# Reading a nanobody's interface with Rv1506c

The surface this nanobody covers is largely helical, with nonpolar side chains set among charged ones and further contributions from loops and strands. It belongs to Rv1506c, a putative methyltransferase from Mycobacterium tuberculosis. Every structure here, and every rise, fall or standstill in binding, is a computational estimate rather than a measurement.

Target sequence: MRIVNAADPFSINDLGCGYGALLDYLDARGFKTDYTGIDVSPEMVRAAALRFEGRANADFICAARIDREADYSVASGIFNVRLKSLDTEWCAHIEATLDMLNAASRRGFSFNCLTSYSDASKMRDDLYYADPCALFDLCKRRYSKSVALLHDYGLYEFTILVRKAS

Starting nanobody: EVQLVESGGGVVQPGGSLRLSCAASGFTLDGYSMYWYRQAAGIERELIAAILILKGPYYVDSVKGRFTISRDNSENTMYLQMNSLRAEDTGLYYCARVDPGSPPFGSLSVSLSWGQGTLVTVSS

Modelled complex:
């Protein structure tokens, strides 16, 4: 969570939240959050809601969209499995999702992808390996002057952070 | 409001050339993926070319080497240069982009915003 630098409470959307691992991470580090997890899987959302029963200021929603504006949004692991989608279809999907993250985030958002710098012999046809420079450029052009590309960890993925002026 | 206006269609002989234009308003064309589709009589619209922000230019096999997609950001306009035209290239040509209201999560089928089309006729 390098996009968040303040000790003050903040609101956050977790798109593709699964069982709520990001909320565990935030709680373990003492962040005070108003958290909403969004996932398309009713099973994941139900399990996450049960797992965090009684946790104040945490909501889990089965949805295809982010319906509330927050200080930050995070999308982790949602752009990787393309299955048999054409490049034209998958690229349109990514772009529409990034526009949604930007619209739902007052202060910034982050996301990760598998990298096109992966070993070609190990690449899978059902996965999408993004060009980190192309996504960085898109974010600079559409969303903010303040964009970070983090590719100094893990050989197979990168993270982009978009900070918005408040 | 997103608006796309195609122009530059006309009648041309086989082997000839045409340059189509797609003038955009309501958004800055720079930074968005843009698409060219065509529709022959009695057939569904088909994608033929795109500028994909994340992957670069894309062409279907039937037009590779003959058509070139490009854009001029200062004019907020996309182009399709069509060379070595064939009778089967006859049809209505549309430019498109992803509809701003399209639902992205949980679906791979996004809605497109279209222009009105420009007619290309290739005949001797």
């Amino acid at each position: 969570m390098r996009i968040v630098n303040a000790a003050d409470p903040f609101s956050i959307n977790d798109l593709g939240c699964g069982y709520g691992a990001l909320l565990d991470y935030l709680d373990a580090r003492g962040f005070k959050t108003d958290y909403t997890g969004i996932d398309v899987s009713p099973e994941m959302v139900r399990a996450a809601a049960l797992r965090f029963e009684g946790r104040a200021n945490a909501d889990f929603i089965c949805a295809a969209r982010i319906d509330r504006e927050a200080d930050y949004s995070v999308a982790s692991g949602i752009f990787n499995v393309r299955l048999k989608s054409l490049d034209t279809e998958w690229c349109a999907h990514i772009e529409a999702t990034l526009d949604m993250l930007n619209a739902a985030s007052r202060r910034g958002f982050s996301f990760n992808c598998l990298t096109s710098y992966s070993d070609a012999s190990k690449m899978r046809d059902d996965l999408y390996y993004a060009d980190p420079c192309a996504l960085f450029d898109l974010c600079k052009r559409r969303y903010s002057k303040s964009v970070a590309l983090l590719h100094d960890y893990g050989l197979y993925e990168f993270t982009i952070l978009v900070r918005k002026a408040s | 409001e997103v608006q796309l206006v195609e122009s530059g269609g006309g009648v041309v002989q086989p082997g000839g050339s045409l340059r189509l234009s797609c003038a955009a308003s309501g958004f800055t064309l720079d930074g968005y993926s843009m698409y060219w589709y065509r529709q022959a009589a009695g057939i569904e619209r088909e994608l033929i070319a795109a500028i994909l922000i994340l992957k670069g230019p894309y062409y279907v096999d039937s037009v590779k080497g003959r058509f070139t997609i490009s854009r001029d950001n200062s004019e907020n306009t996309m182009y399709l240069q069509m060379n070595s035209l064939r009778a089967e290239d006859t049809g209505l040509y549309y430019c498109a982009r992803v509809d701003p209201g399209s639902p992205p999560f949980g679906s791979l089928s996004v809605s497109l915003s279209w222009g009105q089309g420009t007619l290309v006729t290739v005949s001797s």

Numbering runs sequentially along each chain, without an antibody scheme. Changes are always in the binder, and each variant is compared with the parent sequence, the best design up to that point.

## 1. V98→I

Q: Is a gain, a loss or no change predicted from V98→I?

A: A slight gain. In CDR3, valine rests against target A92, and the longer isoleucine also reaches target E95, which may fill the space better. Nearby contacts shift, with binder P104 losing its backbone hydrogen bond to target H93. I98 joins the parent sequence.

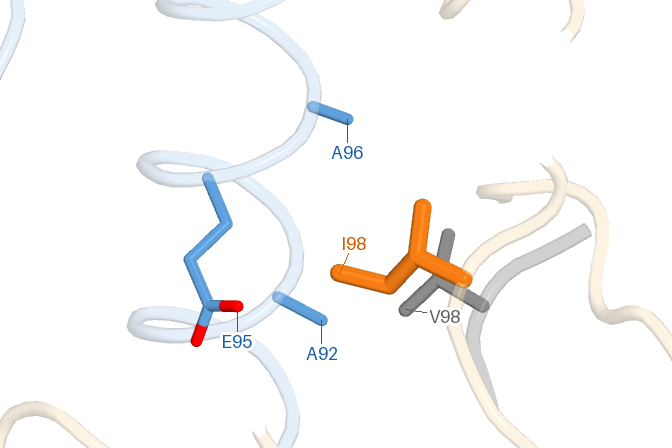
V98→I, with the old side chain in gray, the new one in orange, and target A92, E95 and A96 in blue. Here and below, any dashes link polar atoms that lie close in one sampled model; the description keeps to bonds found in a majority of the models.

## 2. L54→R and S102→D

Q: What's the binding verdict on L54→R with S102→D?

A: Unfavorable: far weaker predicted binding. L54 in CDR2 nestles among target C91, I94, A134 and L135, whereas S102 in CDR3 has no stable partner. The variant cannot be placed reliably on the target. A charge in that nonpolar patch is a plausible cause, though the aspartate may contribute.

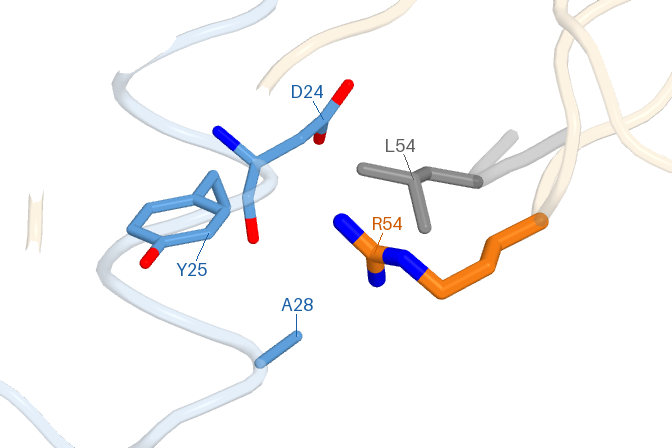
L54→R near target D24, Y25 and A28, with the old binder overlaid on the new pose.

## 3. K55→R and S107→R

Q: Is the variant with K55→R and S107→R expected to bind more strongly?

A: No, about as well, so the parent sequence stays. In CDR2, K55 only grazes the target, while R55 forms a salt bridge with target D87 but sits near the positive target R82. In CDR3, position 107 trades a hydrogen bond to target H93 for bonds to V81 and S85. Gains and costs may cancel.

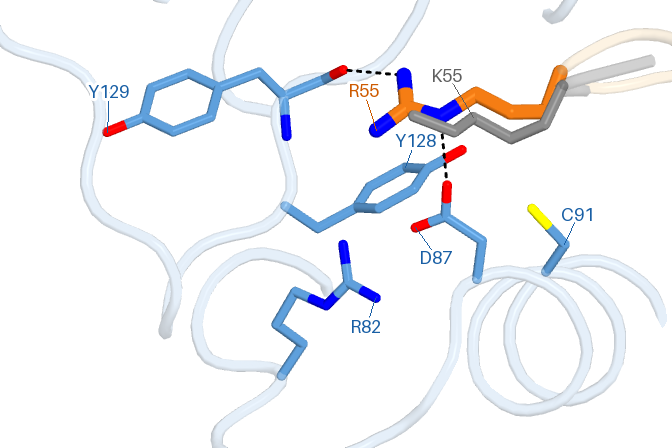
K55→R beside target R82, D87, C91, Y128 and Y129.

## 4. K55→Y, P104→A and S109→E

Q: In which direction do K55→Y, P104→A and S109→E push predicted binding?

A: Upward, and all three enter the parent sequence. Y55 lies against target D87 and C91 and hydrogen-bonds to R82, which a neutral ring can approach without repulsion. In CDR3, A104 gains a backbone hydrogen bond to target H93 and touches A96 and T97, where proline only brushed A64. Position 109 has no steady contact either way. The credit cannot be divided from this variant alone.

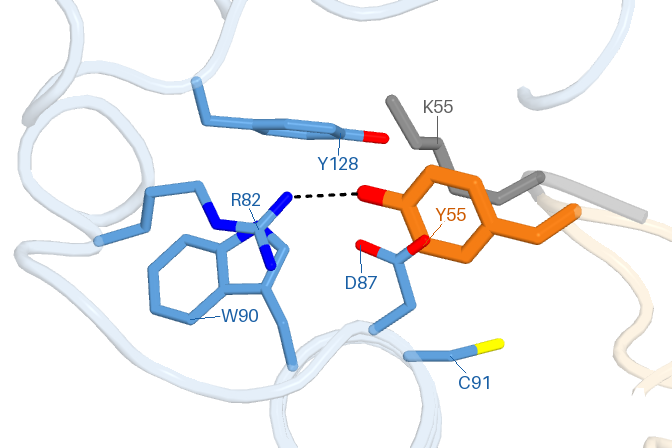
K55→Y beside target R82, D87, W90, C91 and Y128.

## 5. P57→I

Q: Gain, loss or no change from P57→I?

A: No real change in computed binding. Neither residue at this CDR2 position holds a target contact, which probably explains the tolerance, although binder F105 loses its backbone hydrogen bond with target A64. Proline stays.

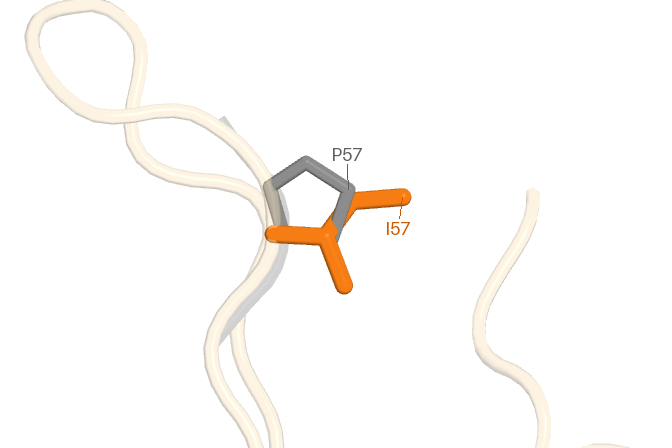
P57→I, with no target residue near enough to draw.

## 6. A104→N

Q: What's the predicted verdict on A104→N?

A: Mildly unfavorable: slightly weaker modelled binding. Asparagine touches target A64, giving up alanine's hydrogen bond to target H93 and its packing with A96 and T97. The larger, polar side chain may fit less comfortably against that helix.

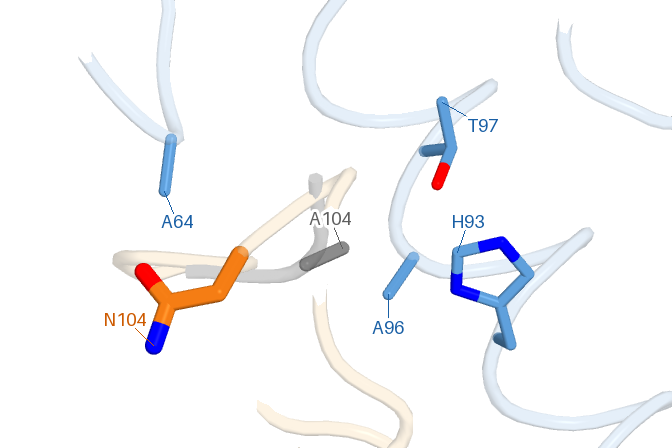
A104→N beside target A64, H93, A96 and T97.

## 7. I53→V, S107→K and V110→D

Q: Do I53→V, S107→K and V110→D make a stronger binder?

A: No, it is predicted to bind about as well, and none is kept. V53 in CDR2 preserves isoleucine's contacts with target E95 and L138. In CDR3, K107 loses the hydrogen bond to target H93, and D110 the contact with target A92. Those links may be dispensable, or offset by new ones such as binder S102's bond to target R65.

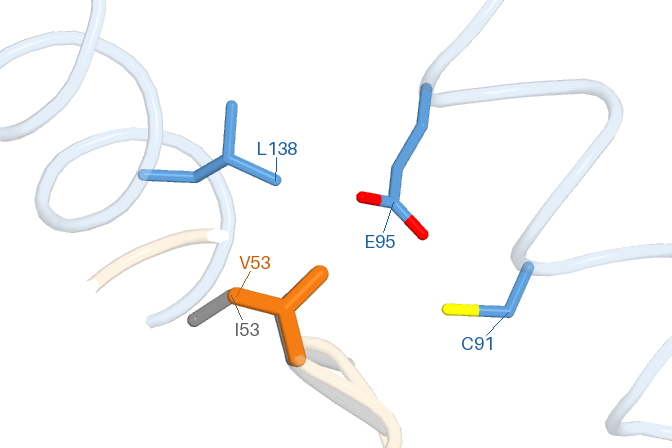
I53→V beside target C91, E95 and L138.

## 8. I98→A

Q: Which way does I98→A move predicted binding?

A: Downward. Isoleucine spans target A92 and E95, while alanine has no lasting contact. Together with the valine comparison, this suggests that the position needs enough nonpolar bulk to reach the helix.

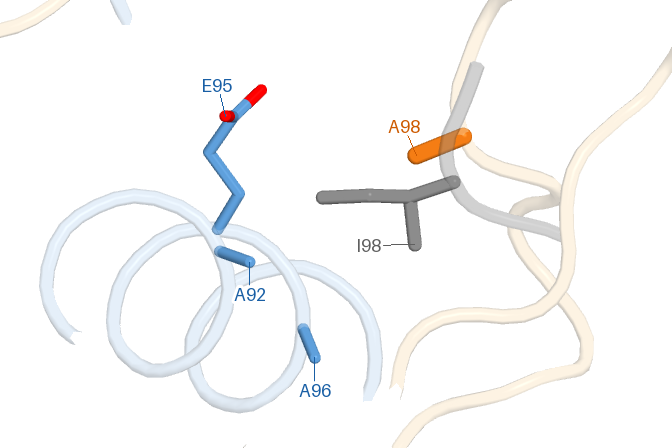
I98→A beside target A92, E95 and A96.

## 9. I53→V, Y55→R and A104→P

Q: Gain, loss or no change from I53→V, Y55→R and A104→P?

A: A predicted loss. V53 keeps the same partners. R55 gains a salt bridge to target D87 but replaces tyrosine's hydrogen bond to target R82 with a meeting of like charges. P104 still touches target A96 and T97, without the backbone bond to H93. Either lost bond could matter.

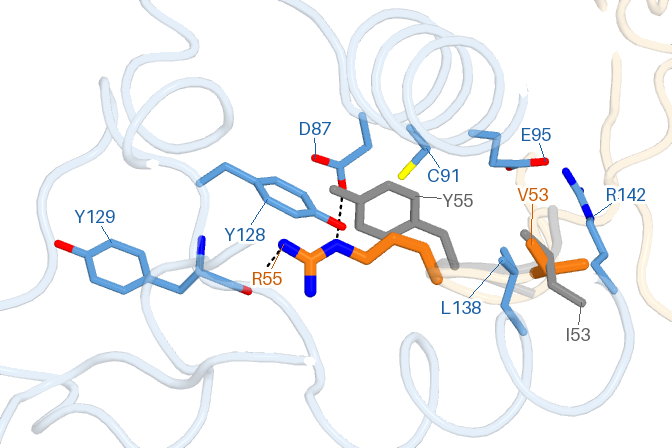
Y55→R and I53→V among target D87, C91, E95, Y128, Y129, L138 and R142.

## 10. I53→V, Y55→R and I98→V

Q: What's the verdict on I53→V, Y55→R and I98→V?

A: Unfavorable: weaker computed binding. Both shortened side chains lose touch with target E95, and R55 again sits close to target R82. Thinner packing and charge repulsion may each play a part.

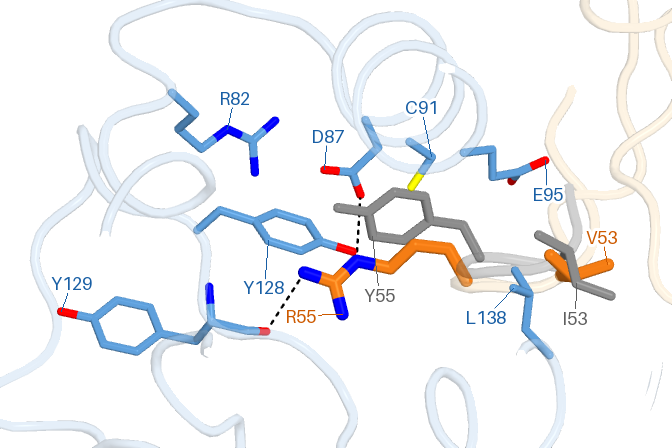
Y55→R and I53→V among target R82, D87, C91, E95, Y128, Y129 and L138.

## 11. D30→V, I53→N and I98→N

Q: Is the variant with D30→V, I53→N and I98→N a stronger binder?

A: No, it is predicted to be far weaker. In CDR1, V30 touches target R141 but cannot reproduce aspartate's salt bridge. N53 hydrogen-bonds to target E95 and stays against L138, while N98 merely skims the helix that isoleucine pressed against. The new bond seems a poor exchange for the lost charge pair and nonpolar packing.

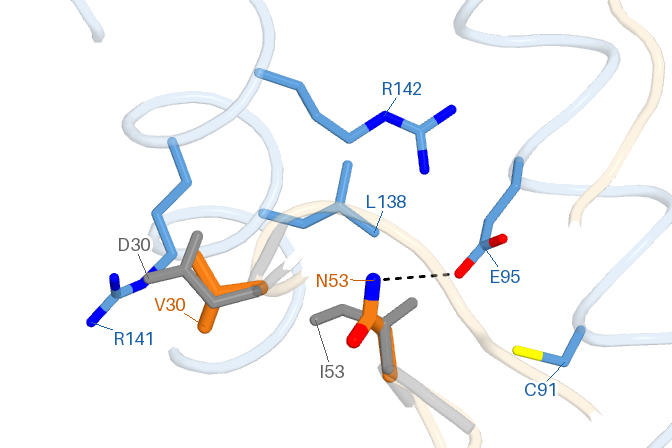
I53→N and D30→V among target C91, E95, L138, R141 and R142.

## 12. I53→V, Y55→R and P103→F

Q: In which direction do I53→V, Y55→R and P103→F push modelled binding?

A: Downward. In CDR3, P103 touches target R65, whereas F103 spreads over target A64, H93, A96, T97 and M100. V53 keeps its partners, but R55 faces target R82, and binder S33 and S107 lose backbone hydrogen bonds. The broader contact does not rescue the combination, though phenylalanine's own effect is unknown.

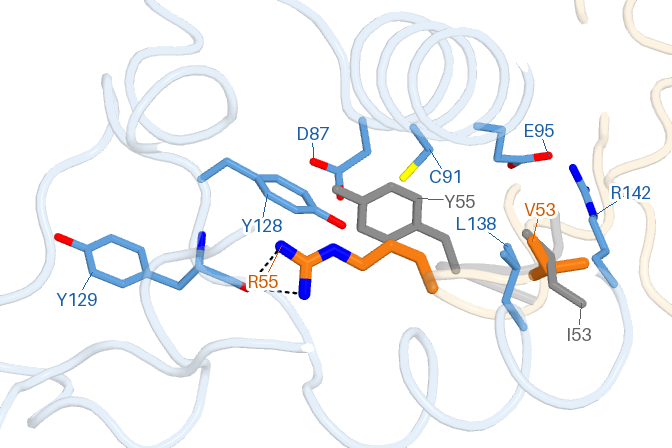
Y55→R and I53→V among target D87, C91, E95, Y128, Y129, L138 and R142.

## 13. G31→A and P103→G

Q: Gain, loss or no change from G31→A with P103→G?

A: A predicted gain, and both pass into the parent sequence. A31 in CDR1 retains the backbone hydrogen bond to target R142 and adds packing against R141. G103 exchanges proline's packing against target R65 for a backbone hydrogen bond, perhaps because glycine frees the loop to turn. Either change, or both, could be responsible.

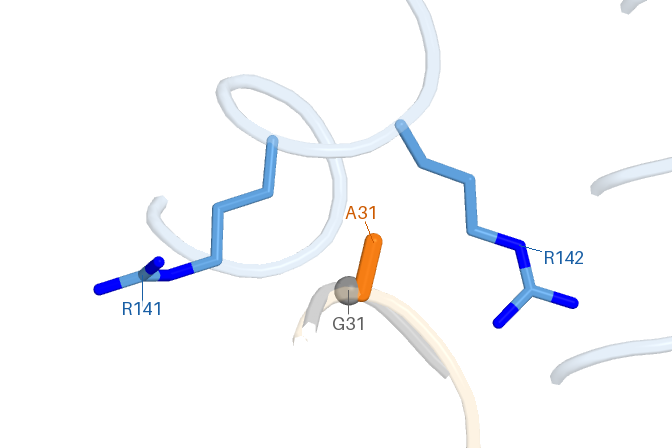
G31→A beside target R141 and R142.

## 14. Y55→R

Q: What's the binding verdict on Y55→R alone?

A: Unfavorable: weaker predicted binding. Arginine gains a salt bridge to target D87, packing with Y128 and a hydrogen bond to the Y129 backbone. Yet it loses tyrosine's bond to target R82 and puts a positive charge beside it, while binder S33 and I53 each lose a contact. These costs apparently dominate, so R55 may also account for the losses in variants 9, 10 and 12.

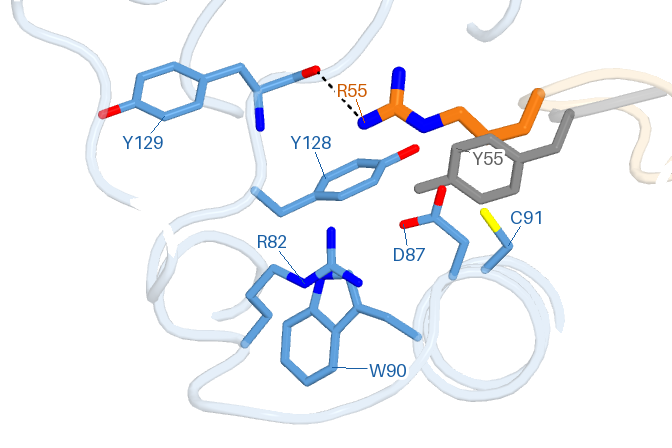
Y55→R beside target R82, D87, W90, C91, Y128 and Y129.

## 15. Y32→S, Y58→N and G103→D

Q: Do Y32→S, Y58→N and G103→D give a stronger binder?

A: No, a far weaker one is predicted. In the parent sequence, Y32 in CDR1 leans on target R142, Y58 in CDR2 covers target T88, and G103 bonds to target R65. The variant has no trustworthy pose, so its contacts cannot explain the result. Losing both rings and glycine's flexibility may simply be too much.

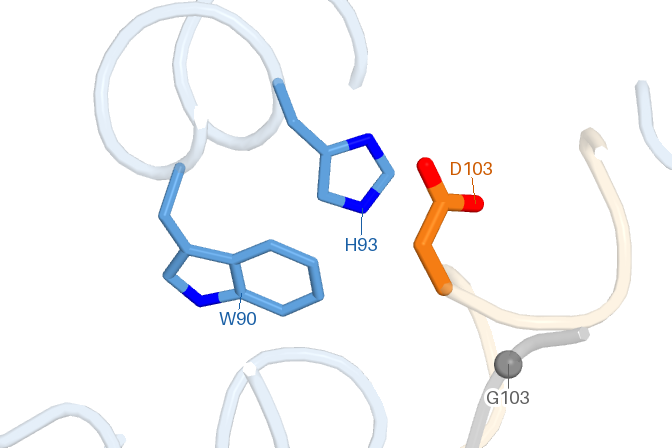
G103→D near target W90 and H93, with the old binder overlaid on the new pose.

## 16. D30→G and Y55→R

Q: Which way do D30→G and Y55→R move computed binding?

A: Downward. Glycine gives up the salt bridge to target R141, and R55 again replaces the bond to target R82 with a like charge. Since Y55→R is already unfavorable alone, the cost of losing D30 is unclear.

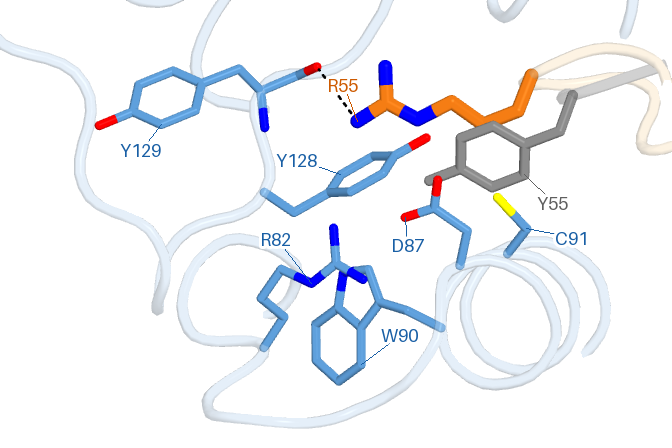
Y55→R beside target R82, D87, W90, C91, Y128 and Y129.

## 17. I53→V, Y55→V and S102→V

Q: Gain, loss or no change from I53→V, Y55→V and S102→V?

A: A large predicted loss. V55 retains target C91 but misses R82 and D87, and V53 hardly reaches target E95 and L138. Position 102 goes from a glancing contact to a backbone bond with target R65, while binder G103 loses its own. Shrinking both CDR2 side chains plausibly loosens that loop's fit.

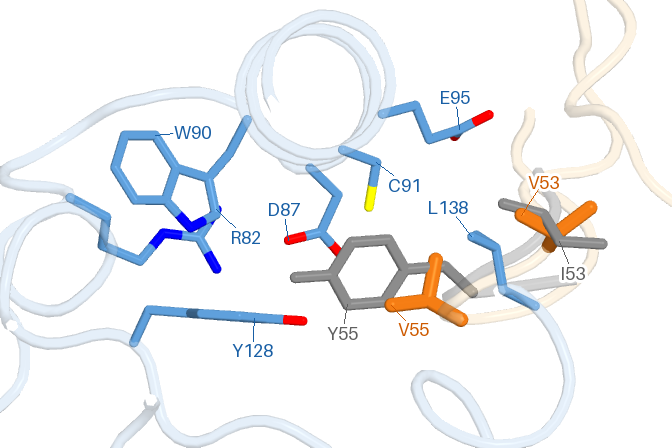
Y55→V and I53→V among target R82, D87, W90, C91, E95, Y128 and L138.

## 18. Y55→K and I98→P

Q: What's the verdict on Y55→K with I98→P?

A: Strongly unfavorable: far weaker predicted binding. K55 forms a salt bridge with target D87 but lacks the bond to R82. P98 loses target A92 and E95, and may also distort the base of CDR3. Neither change is kept.

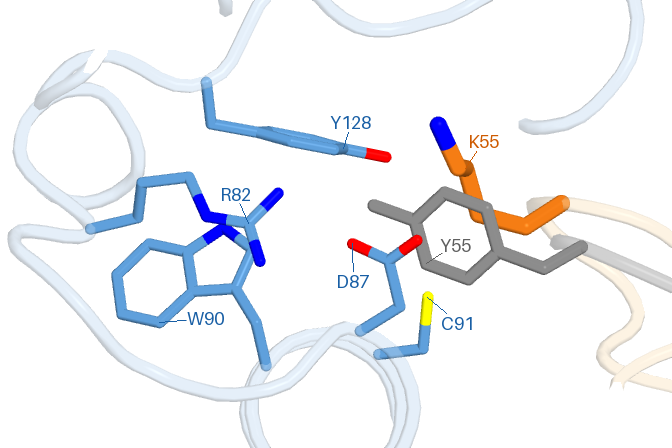
Y55→K beside target R82, D87, W90, C91 and Y128.

## What this target wants

The best design is variant 13, predicted to bind far better than the start, with a confidently modelled interface. It carries G31→A, K55→Y, V98→I, P103→G, P104→A and S109→E.

Final sequence: EVQLVESGGGVVQPGGSLRLSCAASGFTLDAYSMYWYRQAAGIERELIAAILILYGPYYVDSVKGRFTISRDNSENTMYLQMNSLRAEDTGLYYCARIDPGSGAFGSLEVSLSWGQGTLVTVSS

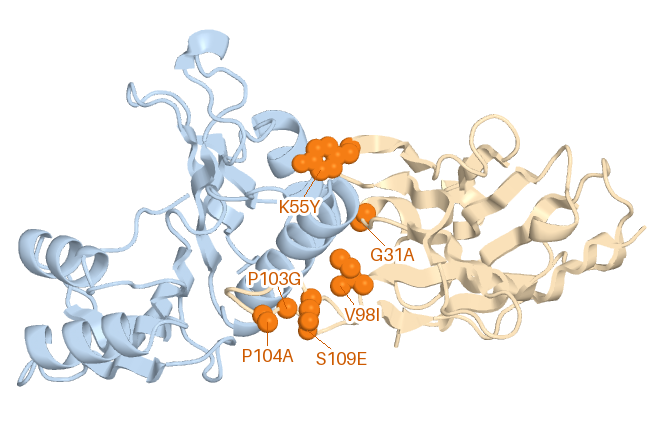
The final complex, with the target in pale blue, the binder in pale orange, and side chains that differ from the start as orange spheres.

The clearest preferences come from single changes. The predictions favor tyrosine over arginine at binder position 55, where a neutral ring can cover target D87 and C91 and bond to R82. At 98 they favor isoleucine, slightly over valine and plainly over alanine. At 104, alanine narrowly beats asparagine.

Combined changes lend less direct support to small residues at binder 31 and 103, nonpolar ones at 53 and 54, tyrosines at 32 and 58, and aspartate at 30 opposite target R141. Binder S33 bonds to target E95, F105 sits among target L15, V40, A64 and I78, and L108 rests on target W90 and H93, but no variant tests these positions.

The predictions argue against a positive charge beside target R82, even with a salt bridge on offer, and probably against any charge in the patch around target I94 and L135. They also disfavor designs that strip nonpolar bulk from the binder's contact with the helix bearing target C91, A92 and E95.